# Mutating a minibinder against a Bacillales general stress protein

The target was a general stress protein from Bacillales.

Target sequence: MKELTTIEELNQFLEENAEVVLLKHSTTCPISSQAYNEFMQYAKHEGMKPWGLVIVQTARPVSNEIAERFGVKHESPQVLYVKDGSVVWHTSHWNITEKNLKEAIA

Starting binder sequence: SDNLTDAEALAMIRTTAVRISRRVDDGRPDQGARLARRLLRFMEANRDGKSRRVYRALYAAYVVSYRGVLREVAAARQ

Predicted structure:
């Protein structure tokens, strides 16, 4: 897991990995606490892809850059599966469940 | 009101929580706070009338979090 706090860190993370999972987390959103727990259960599986955490309150420019670069409306919490430079799947809020993550990202 | 099922109450709580999140994300925390107050009043009014499972899964997580959001919005308005 890598916490992404600058756009430079985001760029390096994406350049180093052909497939990544991005999790946008909000410290003032109760949905985000549950989504984080669901994601952490999912992330325990063997073969978990590299993943990055964006804390929206402390890394707003990174959160905005993800939305702008990939053309996906910002939500918090939000999960984005990035493969070969594009988002191939994303979900948000109560849809961030261990089951949905396993099904979509494997 | 008195005839809400646990599923209906959960759906309303979860839908309202998404609306609060989007208000805050869109830079409208005052609108988020108004929705959070309504949600807290609903949950408190229905606390004793809901099944223990719905109560435990929702009340502890949402009431504490939303009271925190309300306090932050109130402090910012000072």
């Amino acid at each position: 897991m890598k916490e992404l706090t600058t756009i430079e860190e985001l760029n390096q993370f994406l350049e180093e990995n052909a497939e990544v999972v991005l999790l946008k987390h909000s410290t003032t959103c109760p949905i985000s606490s549950q989504a984080y727990n669901e994601f952490m259960q999912y992330a325990k599986h063997e073969g978990m892809k590299p993943w990055g955490l964006v804390i929206v309150q402390t890394a707003r420019p990174v959160s905005n850059e993800i939305a702008e670069r990939f053309g996906v409306k910002h939500e918090s919490p939000q999960v984005l599966y990035v493969k070969d430079g594009s988002v191939v799947w994303h979900t948000s809020h109560w849809n961030i469940t261990e089951k949905n993550l396993k099904e979509a990202i494997a | 009101s008195d005839n809400l099922t646990d599923a209906e109450a959960l759906a309303m709580i979860r839908t309202t929580a998404v609306r609060i999140s989007r208000r805050v994300d869109d830079g409208r925390p005052d609108q988020g706070a108004r929705l959070a107050r309504r949600l807290l009043r609903f949950m408190e009014a229905n606390r004793d009338g809901k099944s223990r499972r719905v109560y435990r899964a929702l009340y502890a997580a949402y009431v504490v979090s939303y009271r925190g959001v309300l306090r932050e919005v109130a402090a910012a308005r000072q």

Every structure and outcome here came from computational prediction, and none was measured in a laboratory.

## V18A, R22Y and Y62V

Mutating the binder with V18A, R22Y and Y62V caused a large predicted loss, and the variant could not be placed reliably. V18 and R22, in binder helix 1, had leaned against target H93, with V18 also reaching target I31 and R22 forming a salt bridge to target E75. Y62, in helix 3, had met target W94. Tyrosine lacks arginine's charge and the other replacements were smaller, so any of them could have mattered.

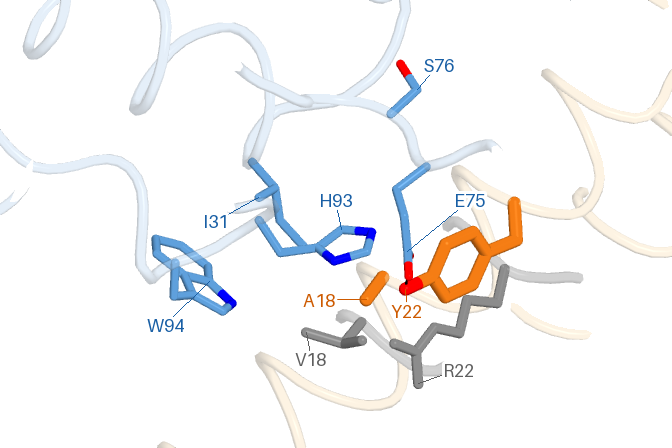
R22Y and V18A near target I31, E75 and H93, with old side chains gray, new ones orange and target residues blue. Dashes in these pictures mark polar contacts in a single prediction; some don't hold up in repeat predictions, and the text doesn't count them.

## R14A and A17V

With R14A and A17V, predicted affinity fell sharply and the binding position became uncertain. In helix 1, R14 had rested against target W94 and made a backbone hydrogen bond with it, while A17 had fitted against target I31 and W94. Shortening R14 may have removed useful packing, or the branched valine may have been too bulky.

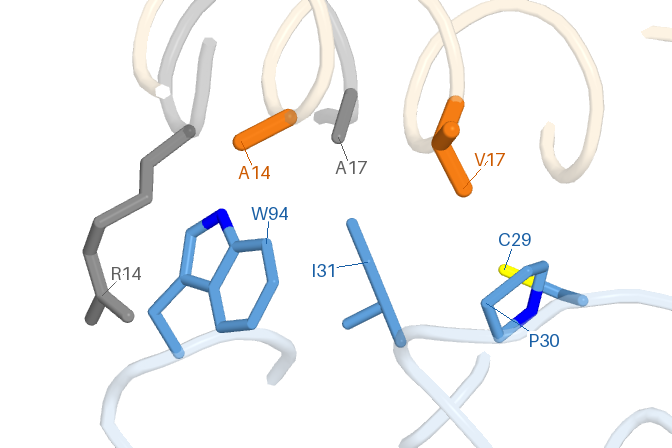
A17V and R14A beside target I31 and W94.

## D26Q and S65W

D26Q with S65W gave a large predicted gain, and this variant became the current lead. In helix 3, serine had touched only target P30, whereas tryptophan spread across target T28, C29 and P30. Binder residue 26 grazed target K73 both before and after, and binder D25 gained a hydrogen bond to target H74. The broad indole ring offered a plausible explanation, although the mutations were not tested separately.

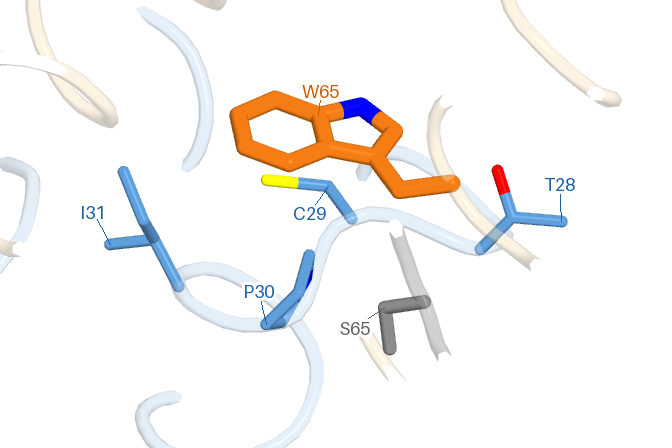
S65W against target T28, C29 and P30.

## D25A

D25A alone produced a large predicted loss, leaving no dependable model of the complex. From helix 1, the aspartate had hydrogen-bonded to target H74 and S76, including the S76 backbone. Alanine's methyl group cannot make such bonds, which evidently outweighed any repulsion between the aspartate and nearby target E75.

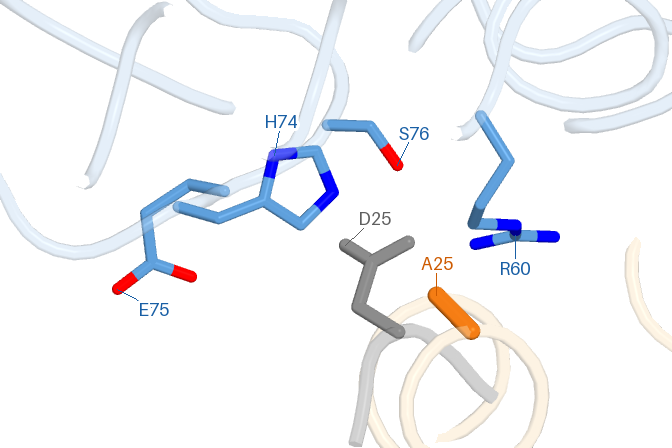
D25A overlaid on the earlier pose, near target H74, E75 and S76.

## R22M and Y62I

Predicted affinity dropped steeply with R22M and Y62I. The binder shifted position. Neutral methionine lost arginine's salt bridge to target E75 and only brushed target K73 and H93. Y62 had lain against target P30 in the current lead, but isoleucine made no lasting contact. Either change could have loosened the fit.

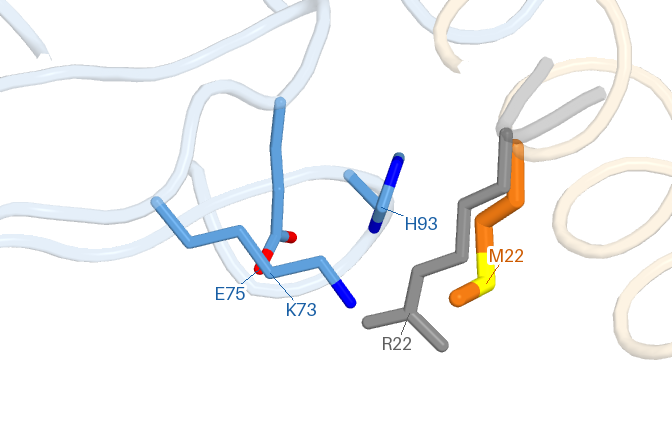
R22M near target K73, E75 and H93.

## V18H

V18H led to a large predicted loss, with no trustworthy placement of the binder. Valine had sat against target H93. Histidine is bulkier and more polar, so the result suggested a site suited to a compact hydrocarbon side chain.

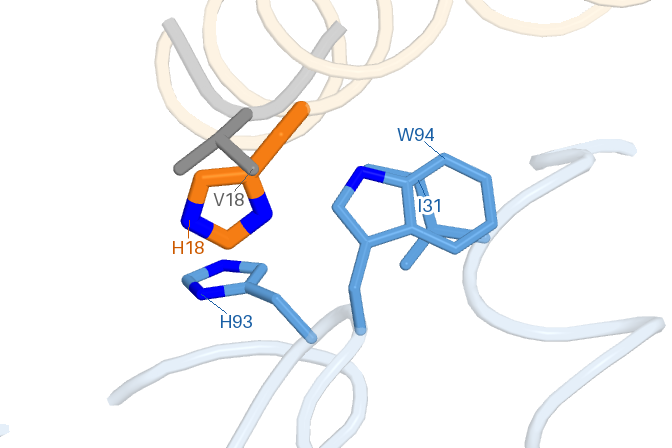
V18H overlaid on the earlier pose, near target I31, H93 and W94.

## R14L and D25S

Combining R14L with D25S lowered predicted affinity greatly, and the pose was unresolved. Leucine could in principle have replaced arginine's packing against target W94. Serine, however, is shorter than aspartate and uncharged, and may have failed to sustain the hydrogen bonds to target H74 and S76. The two effects could not be separated.

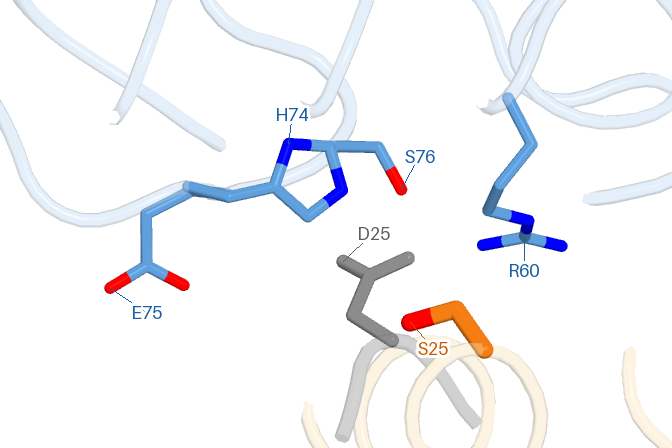
D25S overlaid on the earlier pose, near target H74, E75 and S76.

## S21F and D25E

The S21F and D25E variant showed a large predicted loss and could not be positioned with confidence. S21, in helix 1, had hydrogen-bonded to the backbone of target S76, which a phenylalanine side chain cannot do. Glutamate kept aspartate's charge, but its extra carbon may have misaligned the bonds to target H74 and S76.

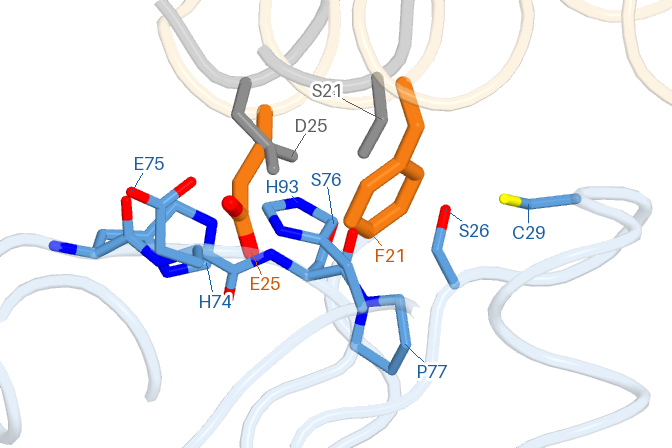
D25E and S21F overlaid on the earlier pose, near target C29, H74 and S76.

## S21Q, Q26D and Y59F

S21Q, Q26D and Y59F together raised predicted affinity, and all three entered the current lead. The longer glutamine at position 21 hydrogen-bonded to target S76 while reaching target C29. The restored aspartate at 26 formed a salt bridge with target K73, and binder R22 gained packing against target E75. Residue 59, in helix 3, had no persistent target contact in either form. The new contacts in helix 1 were plausible contributors, but no mutation was isolated.

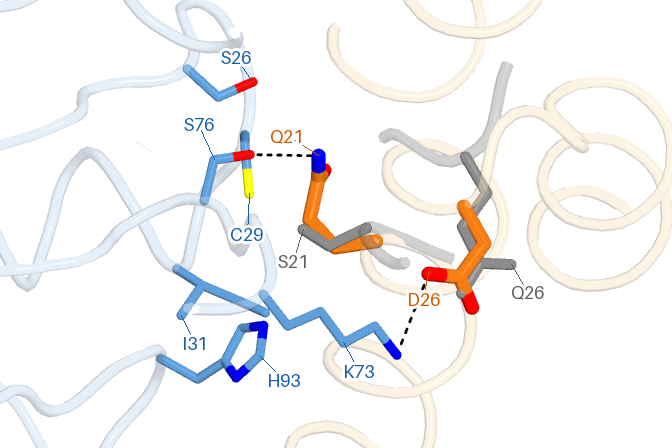
S21Q and Q26D near target C29, K73 and S76.

## Q21M, D25E and Y62F

A large predicted loss followed Q21M, D25E and Y62F, and the modelled arrangement was unreliable. Each looked conservative, yet methionine removed the amide that had bonded to target S76, and glutamate again lengthened the acid facing target H74 and S76. Phenylalanine kept the ring that had met target P30 but lacked the hydroxyl. The cause could not be narrowed to one mutation.

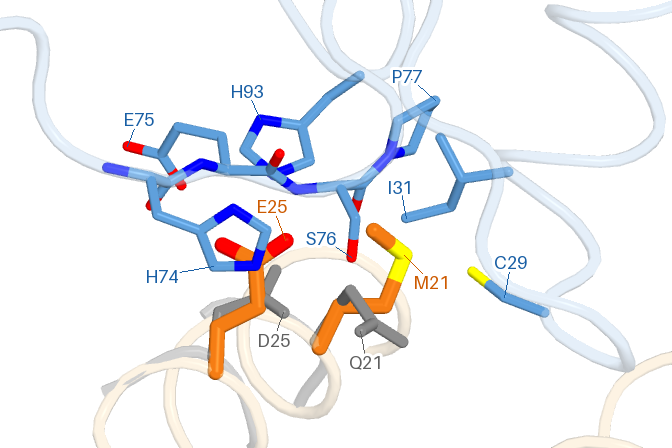
D25E and Q21M overlaid on the earlier pose, near target C29, H74 and S76.

## A17L, R22E and D25N

Predicted affinity fell heavily with A17L, R22E and D25N, and no credible pose emerged. Leucine added bulk where alanine had touched target I31. Glutamate put a negative charge where arginine had paired with target E75, probably turning attraction into repulsion. Asparagine kept aspartate's shape but changed the hydrogen-bonding groups offered to target H74 and S76.

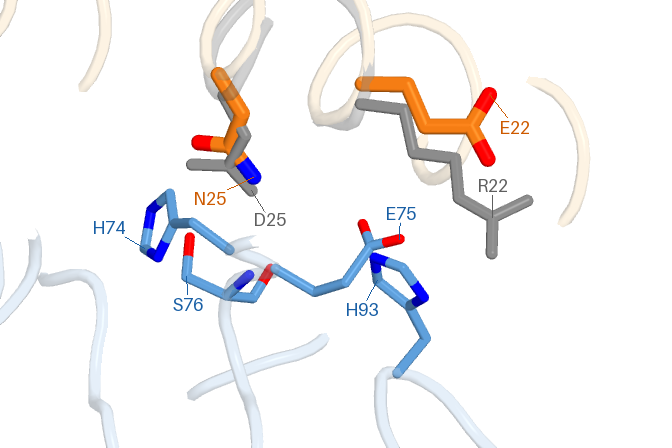
D25N and R22E overlaid on the earlier pose, near target H74, E75, S76 and H93.

## F42H

F42H brought a predicted gain and was carried into the current lead. Neither side chain at this helix 2 position made steady contact with the target, and binder R22 lost its packing against target E75 while keeping the salt bridge. The contacts did not explain the improvement.

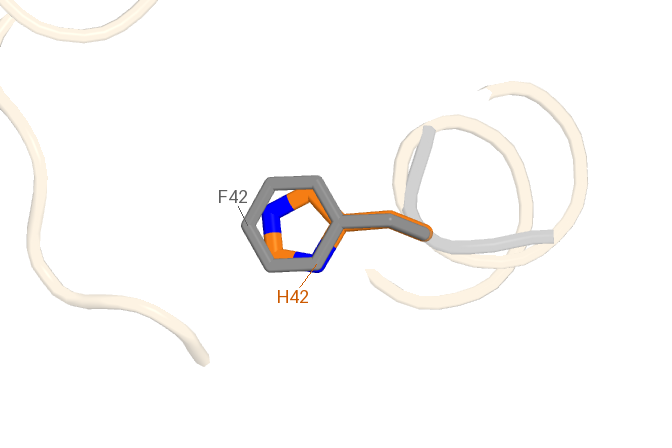
F42H, with no target residue close enough to be drawn.

## R14D, Q21S and V64T

With R14D, Q21S and V64T, predicted affinity fell. Aspartate at 14 retained both the packing and the backbone hydrogen bond with target W94, so those contacts did not require arginine. Serine at 21 bonded to the backbone of target S76 but no longer reached target C29. In helix 3, the more polar threonine only skimmed target T28, where valine had packed. Thinner packing at these last two sites may have caused the loss.

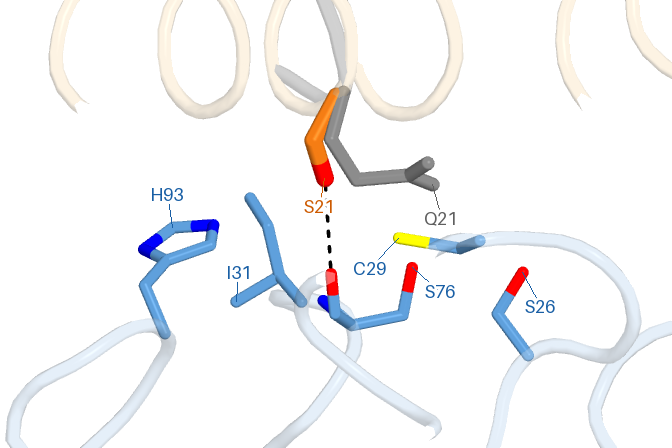
Q21S near target C29 and S76.

## A61G

A61G left predicted affinity essentially unchanged and was not kept. Alanine, in helix 3, had only grazed target P30, and glycine made no lasting contact. The methyl group apparently contributed little.

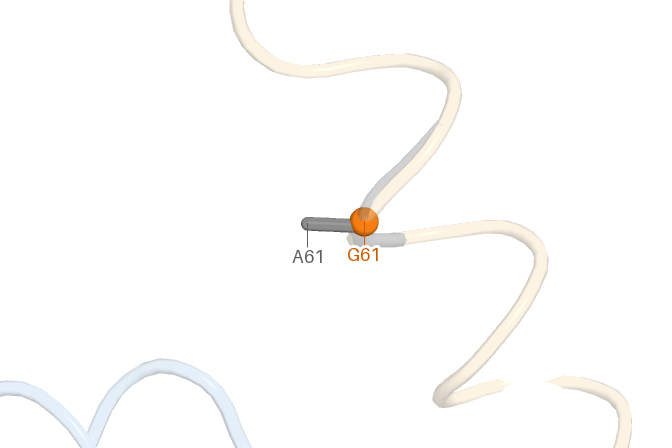
A61G, with no target residue near enough to be shown.

## Q21V, A61L and R71V

The combination of Q21V, A61L and R71V gave a predicted loss. Leucine at 61 gained packing against target P30, while valine at 71 gave up arginine's faint contact with target T28. Valine at 21 lost glutamine's hydrogen bond to target S76 and its contact with target C29. Binder D25 also lost its bond to target H74 and its packing against E75. The weakened polar network probably outweighed the added packing.

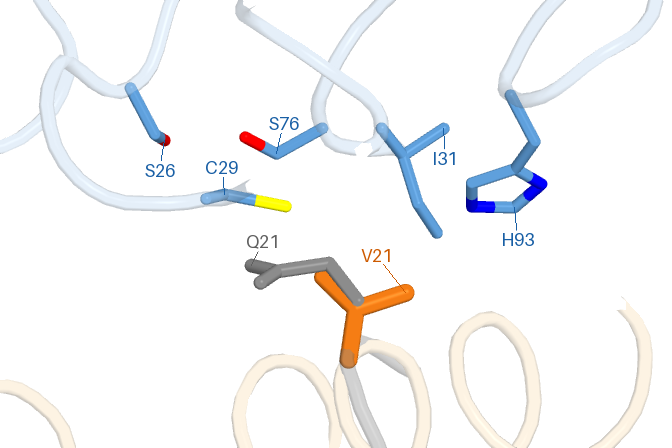
Q21V near target C29, I31, S76 and H93.

## R22L and D25N

R22L with D25N caused a steep fall in predicted affinity. Neither new residue kept steady contact with the target, so the salt bridge to target E75 and the hydrogen bonds to target H74 and S76 disappeared. The unmutated binder residue Q21 also lost its hold on target C29 and S76, suggesting that these helix 1 contacts depended on one another.

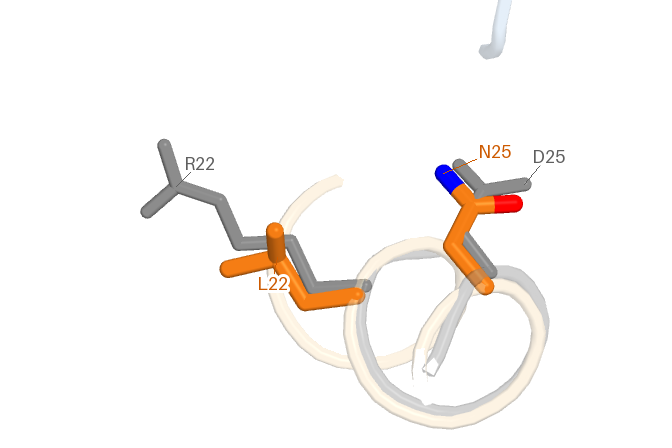
D25N and R22L, with the old binder overlaid on the new pose and no target residue close enough to be drawn.

## Y62V

On its own, Y62V lowered predicted affinity. Tyrosine had rested against target P30, whereas valine made no persistent contact. Aromatic rings stack well against proline, and valine was probably too short to reach it.

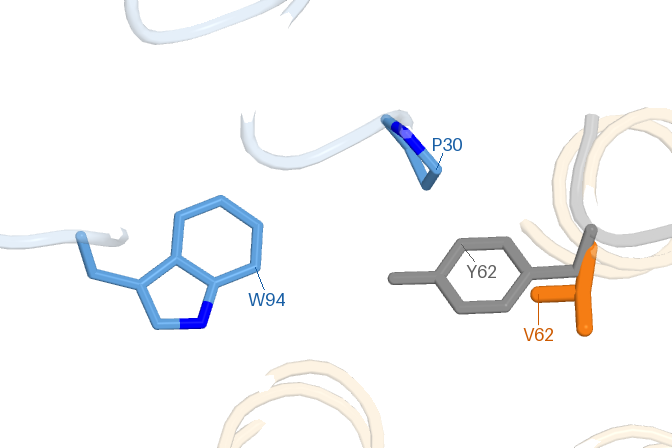
Y62V near target P30 and W94.

## V18Q, Y62M and W65I

V18Q, Y62M and W65I yielded a large predicted loss, with the binder's placement left in doubt. Glutamine brought a polar group to valine's site beside target H93. Methionine and isoleucine replaced the aromatic rings that had covered target T28, C29 and P30. Each change could have weakened packing.

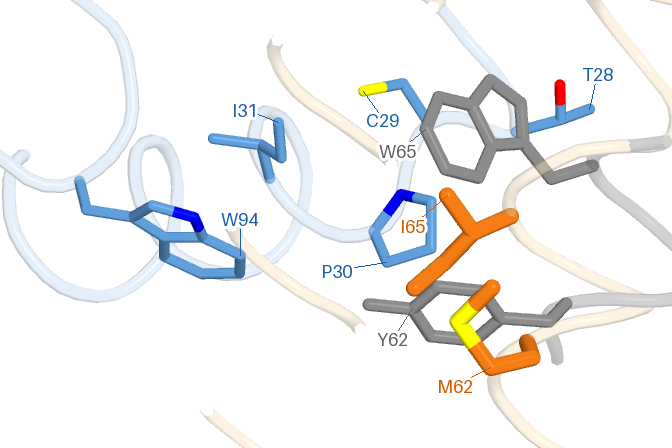
W65I and Y62M overlaid on the earlier pose, near target T28, C29 and P30.

## The final design and what the target favors

The best design was the variant obtained on adding F42H. It carried S21Q, F42H, Y59F and S65W, with D26 back as it began. It showed a large predicted gain over the starting binder, and its interface was modelled with confidence.

Final binder sequence: SDNLTDAEALAMIRTTAVRIQRRVDDGRPDQGARLARRLLRHMEANRDGKSRRVYRALFAAYVVWYRGVLREVAAARQ

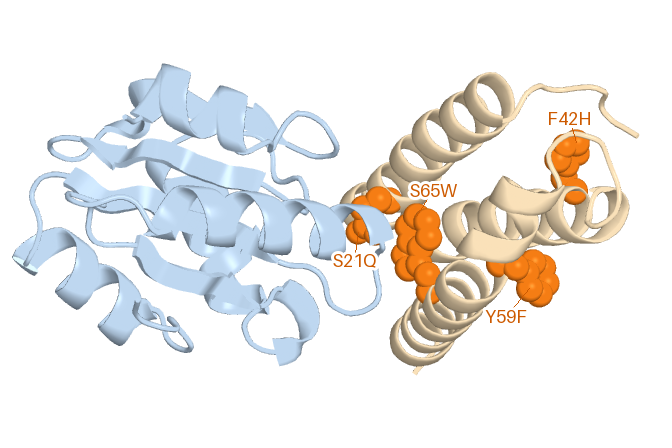
The final complex, with the target pale blue, the binder pale orange and side chains that differ from the start as orange spheres.

In binder helix 1, the predictions favored a polar network along the target loop from K73 to S76. Aspartate at 25 had the clearest support: alanine alone caused a large predicted loss, and so did every combination containing serine, asparagine or glutamate there. Around it, the favored residues were glutamine at 21 for target C29 and S76, arginine at 22 for target E75, and aspartate at 26 for target K73, although these were changed only alongside other mutations. Compact A17 and V18 suited target I31 and H93, while residue 14 met target W94.

In helix 3, the predictions favored aromatic side chains at 62 and 65, supported by V64, over target T28, C29 and P30. Binder E72 formed a salt bridge with target R60 but was never varied. The changes to avoid, by these predictions, were replacing D25, removing the positive charge at 22, putting bulky or polar residues at 18, nonpolar ones at 21, and trading the aromatic rings for aliphatic side chains.